# Mutations in a minibinder against a DUF3037 protein

The starting design was a 64-residue helical minibinder set against an Actinomycetes DUF3037 domain-containing protein. All structures and binding effects here were computed, not measured.

Target: MAARSAGQAGSAAVNEGTCAERDVFEYALLRVVPRVERGETMNAGVVLYCRARSLVVARTHLDEDRLRALDPHADPVGVRAALHAAERVCDGGDAAGQAAGDAPGSRFRWLVAPRSTVVQPGPVHTGLTCDPEAEAERLLELLVR

Starting design: RIEEFSEEALSFLRMAFRYYKELGLSLEEAARQFQKTEEEFDDGDISKLSFEEILEVFKELEKQ

Binder residues Phe12, Met15, Ala16, Tyr19 and Tyr20 on helix 1, and Thr37 and Phe41 on helix 2, surrounded the target's Trp110. Tyr19 also lay against Ala85, Ala86 and Val89, while Glu22 formed a salt bridge with Arg88. Residues numbered above 64 belong to the target. Each variant was built from, and compared with, the incumbent, the best design up to that point.

## Variant 1

With tyrosine 19 to asparagine, glutamine 35 to arginine, threonine 37 to aspartate and glutamate 38 to asparagine, predicted binding diminished sharply. No reliable pose emerged. Losing the Tyr19 ring, which covered a nonpolar patch and hydrogen-bonded to Arg115, may have contributed, as may placing a charge beside Trp110.

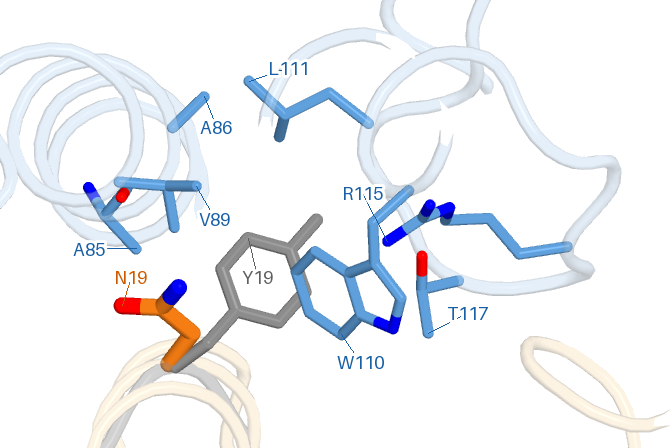
Tyrosine 19 to asparagine, overlaid on the earlier pose near Val89 and Trp110, with the old side chain gray, the new orange and target residues blue. Throughout, dashed lines are the polar contacts of just the one model drawn; the text counts only contacts that most of the models share.

## Variant 2

Alanine 16 to glycine was predicted to be affinity-reducing. Without the methyl group, this position only grazed Trp110. Phe34 gained packing there, but Met15 left Val89 and Gln33 left Thr117, suggesting an unfavorable rearrangement.

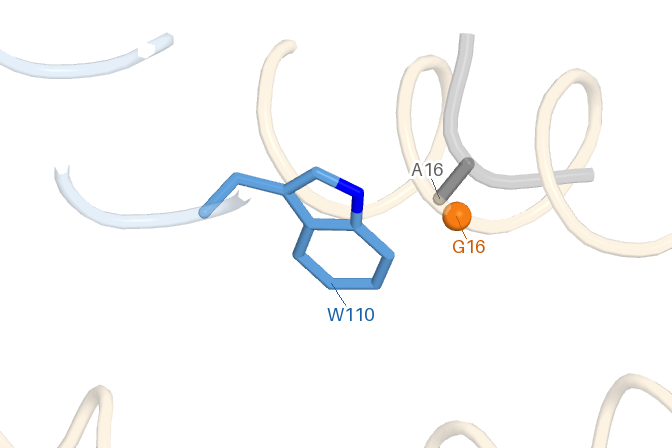
Alanine 16 to glycine beside Trp110.

## Variant 3

All told, the variant combining tyrosine 20 to phenylalanine, glutamate 22 to leucine, leucine 23 to alanine and glutamate 40 to leucine bound about as well in the model. Phe20 still met Trp110. The Arg88 salt bridge and position 23's contact with Thr117 disappeared, so both seemed dispensable, unless other changes compensated. The incumbent stayed.

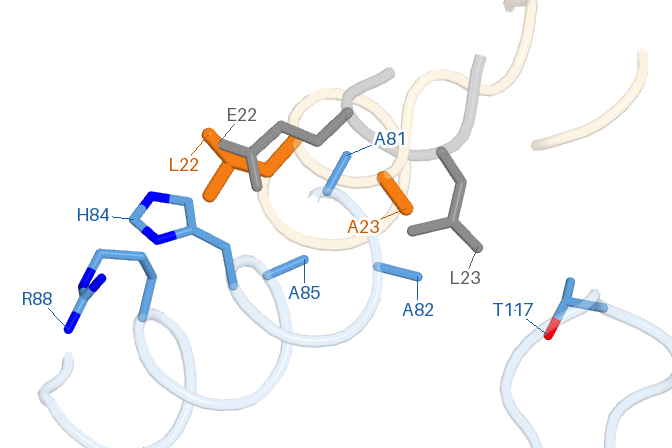
Glutamate 22 to leucine and leucine 23 to alanine near Ala82, Ala85 and Arg88.

## Variant 4

The predicted outcome of glutamate 8 to leucine was a loss. Glu8 had rested against Ala99, whereas leucine only brushed Gly101 and Ser106. A nonpolar side chain probably found too little to bury itself against here.

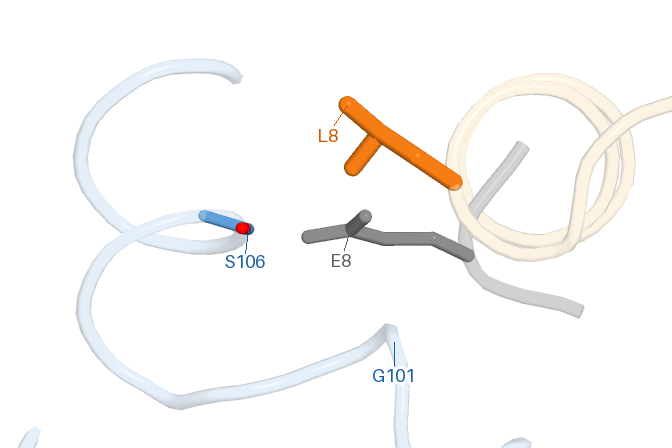
Glutamate 8 to leucine near Gly101 and Ser106, with the old binder overlaid on the new pose.

## Variant 5

With glutamate 8 to arginine, arginine 18 to glutamate, tyrosine 20 to phenylalanine and leucine 23 to phenylalanine, predicted binding diminished. Glu18 might have relieved repulsion from Arg88, but Arg8 added positive charge near an arginine-rich face. The pose was too uncertain to identify a cause.

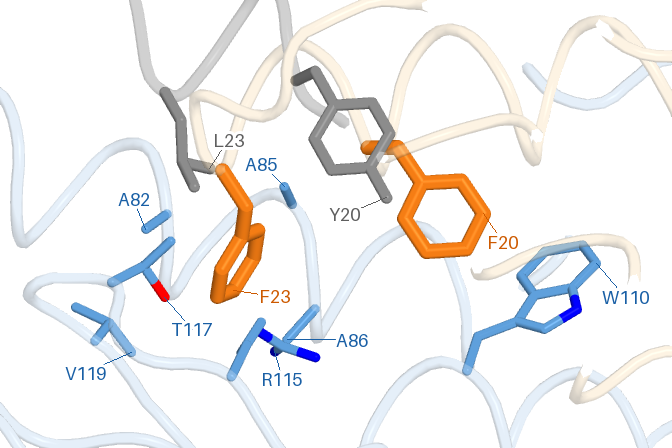
Leucine 23 and tyrosine 20 to phenylalanine near Ala82, Trp110 and Thr117.

## Variant 6

Tyrosine 20 to phenylalanine, lysine 36 to glutamate, glutamate 40 to tyrosine and phenylalanine 41 to leucine were together predicted to be affinity-enhancing, and all four entered the incumbent. Tyr40 covered Ala113 as well as Pro114, plausibly suiting that nonpolar loop. Phe20 and Leu41 kept contact with Trp110, while Glu36 made no lasting contact. New hydrogen bonds joined Thr37 to Arg115 and Glu38 to Trp110. No single mutation could be credited.

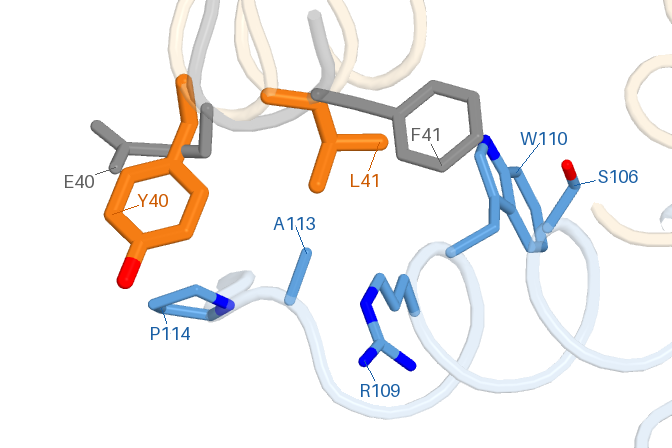
Phenylalanine 41 to leucine and glutamate 40 to tyrosine near Arg109, Trp110, Ala113 and Pro114.

## Variant 7

Overall, the glutamate 38 to phenylalanine variant was predicted to bind far more weakly. The ring touched Trp110 but could not replace the carboxylate's hydrogen bond, presumably to the indole NH. Leu41 also lost Trp110, and Thr37 its bond to Arg115, suggesting that the added bulk displaced neighbors.

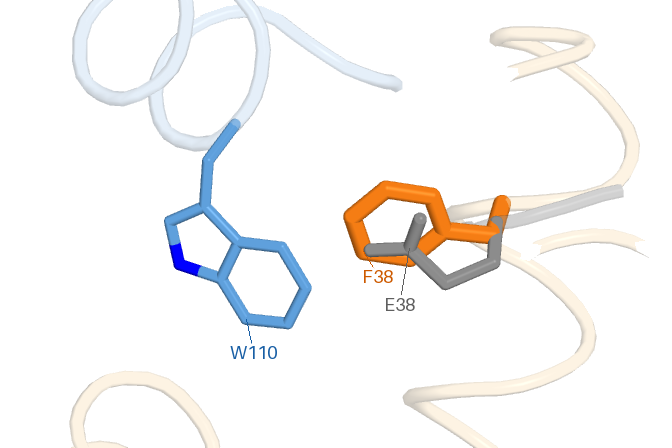
Glutamate 38 to phenylalanine beside Trp110.

## Variant 8

The predicted outcome of methionine 15 to tyrosine, arginine 18 to lysine, glutamate 22 to methionine and leucine 23 to methionine was a large loss. The model found no dependable pose. Flexible Met15 had fitted among Val89, Arg107 and Trp110, where a rigid ring might not, although its effect was not isolated.

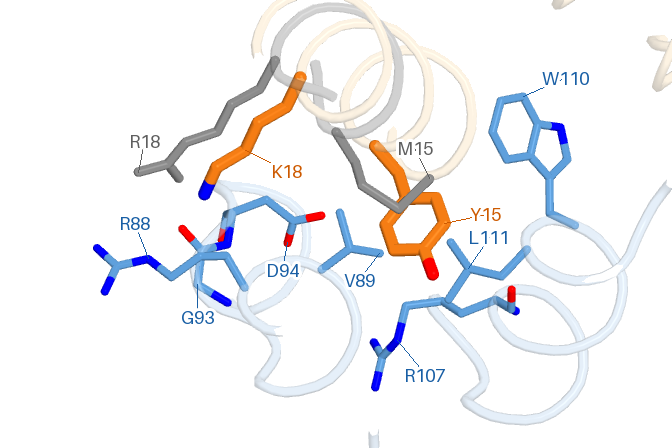
Methionine 15 to tyrosine and arginine 18 to lysine near Arg88, Val89, Arg107 and Trp110.

## Variant 9

With alanine 16 to glycine, now on the incumbent from variant 6, predicted binding was enhanced, and the mutation was kept. Gly16 again hardly touched Trp110. This time Glu8 formed a salt bridge with Arg109, Ser11 hydrogen-bonded to the Gly101 backbone, and Arg18 moved away from Arg88, although Thr37 lost its bond to Arg115. The contrast with variant 2 suggested that glycine's value depended on how the surrounding residues let the binder settle.

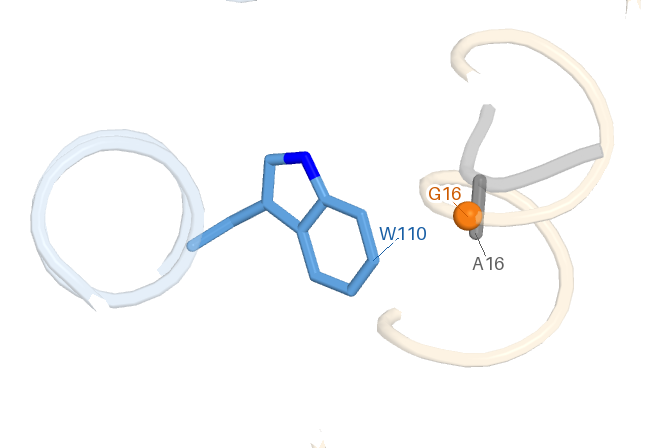
Alanine 16 to glycine next to Trp110.

## Variant 10

Serine 11 to arginine, tyrosine 19 to serine, glutamine 33 to serine and threonine 37 to aspartate were together predicted to be strongly affinity-reducing. No credible pose remained. As in variant 1, Tyr19 became small and polar and Thr37 became charged. Either could have disrupted packing around Trp110, but neither was tested alone.

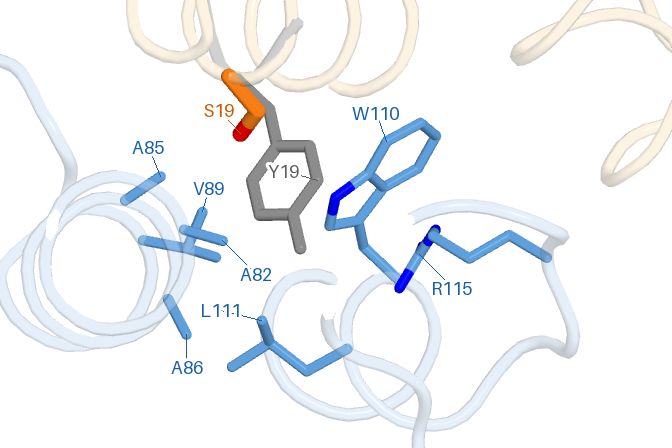
Tyrosine 19 to serine, overlaid on the earlier pose near Ala85, Val89 and Trp110.

## Variant 11

All told, the phenylalanine 34 to tryptophan variant bound more weakly in the model. Both rings contacted Trp110, but Leu41 lost a backbone hydrogen bond to Arg109. The larger ring may have nudged helix 2 out of position.

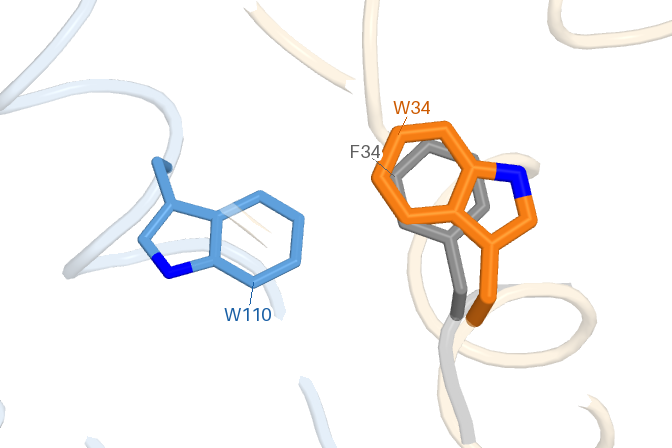
Phenylalanine 34 to tryptophan beside Trp110.

## Variant 12

The predicted outcome of arginine 18 to serine was essentially no change, and the incumbent stayed. Arg18 had only skimmed Asp102, whereas serine hydrogen-bonded to the Ala95 backbone. Ser11 meanwhile lost its hold on Gly101, perhaps cancelling the gain.

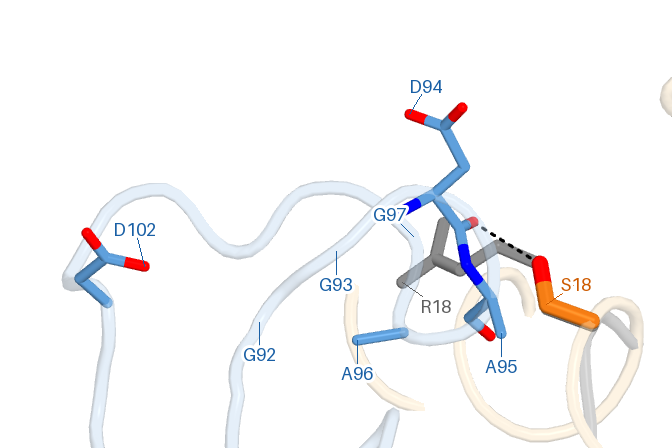
Arginine 18 to serine near Ala95 and Asp102.

## Variant 13

With glutamine 33 to lysine, predicted binding was roughly preserved. Packing against Thr117 gave way to hydrogen bonds with Ser116 and its backbone, an apparently even exchange between long polar side chains. The mutation was not kept.

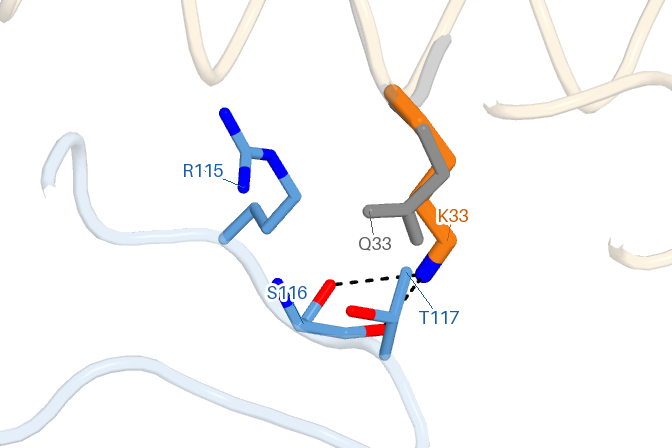
Glutamine 33 to lysine near Arg115, Ser116 and Thr117.

## Variant 14

Leucine 41 to phenylalanine, restoring the original residue, was predicted to be affinity-reducing. Contacts with Trp110 and Ala113 remained, but the backbone hydrogen bond to Arg109 was lost. The smaller leucine probably fitted better, and may have contributed to the gain in variant 6.

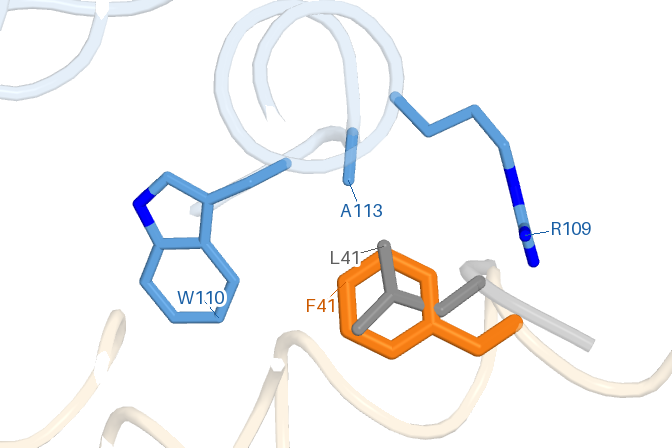
Leucine 41 to phenylalanine near Arg109, Trp110 and Ala113.

## Variant 15

Overall, the variant combining leucine 23 to tryptophan, phenylalanine 34 to alanine, glutamate 36 to serine and tyrosine 40 to phenylalanine was predicted to bind far more weakly. Trp23, Ala34 and Phe40 retained their target partners. However, position 36 lost a hydrogen bond to Ser116 present in the incumbent, Glu8 lost its salt bridge, and Phe12 left Ser106 and Arg109. Shrinking Phe34 may also have loosened the binder's core, but the causes could not be separated.

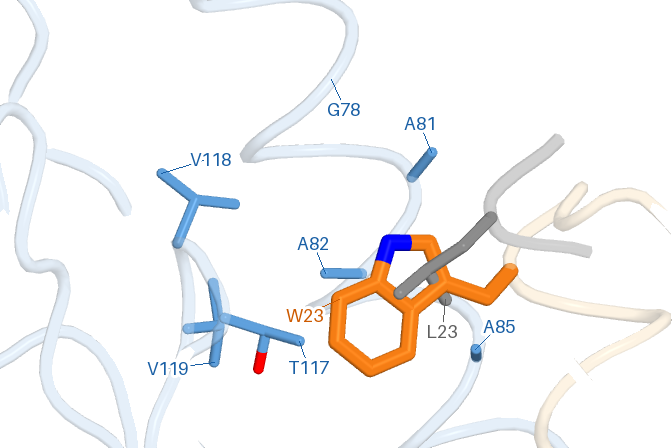
Leucine 23 to tryptophan near Ala82, Ala85 and Thr117.

## Variant 16

The predicted outcome of aspartate 42 to glycine was an improvement, and the mutation was kept. Asp42, in the loop after helix 2, had scarcely reached Arg109, and glycine made no stable contact. Its flexibility may instead have let Asp43 form a salt bridge with Arg109, replacing that of Glu8. Thr37 and Glu38 regained their hydrogen bonds to Arg115 and Trp110, while Ser11 lost its bond to Gly101.

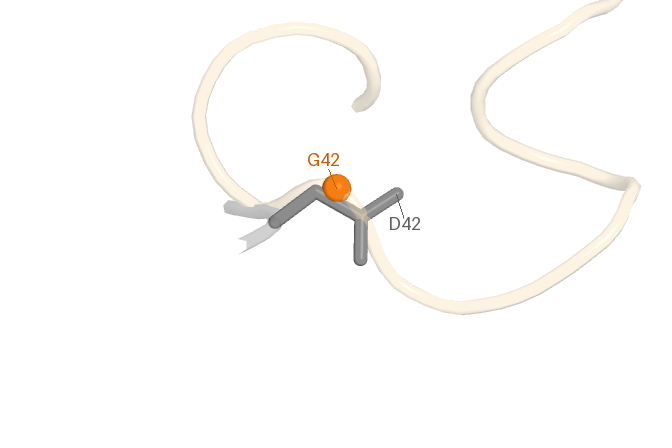
Aspartate 42 to glycine, with no target residue close enough to be drawn.

## The final design and the target's preferences

Variant 16 was the best design, with a confidently modelled interface and far better predicted binding than the start. It carried Gly16, Phe20, Glu36, Tyr40, Leu41 and Gly42.

Final design: RIEEFSEEALSFLRMGFRYFKELGLSLEEAARQFQETEEYLGDGDISKLSFEEILEVFKELEKQ

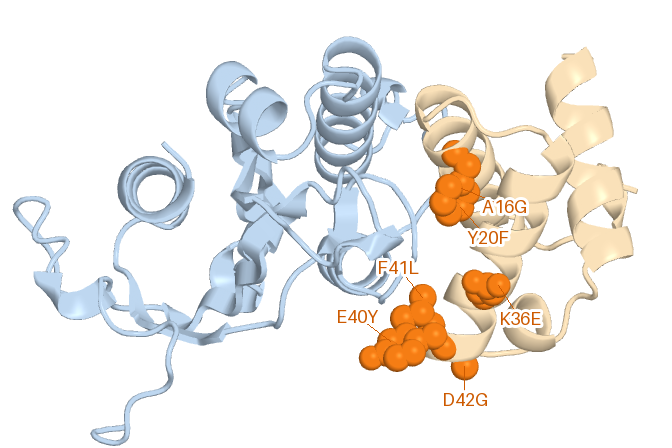
The final complex, with the target pale blue, the binder pale orange and side chains that differ from the start as orange spheres.

The predictions favored enclosing the target's Trp110 with binder residues Phe12, Met15, Tyr19, Phe20, Thr37 and Leu41, with Met15 and Tyr19 also reaching Val89. Leu23 and Tyr40 extended this largely nonpolar cover to Ala82 and Pro114. At its edge, the favored arrangement had Glu38 accepting a hydrogen bond from Trp110, Thr37 bonding to Arg115, and Asp43 pairing with Arg109. Glycine helped at 42, but at 16 only in the later background. Positions 18 and 33 tolerated the polar alternatives tried singly.

The predictions disfavored leucine at 8, tryptophan at 34, and phenylalanine at 38 or 41. Combinations that replaced Met15, or Tyr19 together with Thr37, also fared badly, though the individual effects remained unresolved.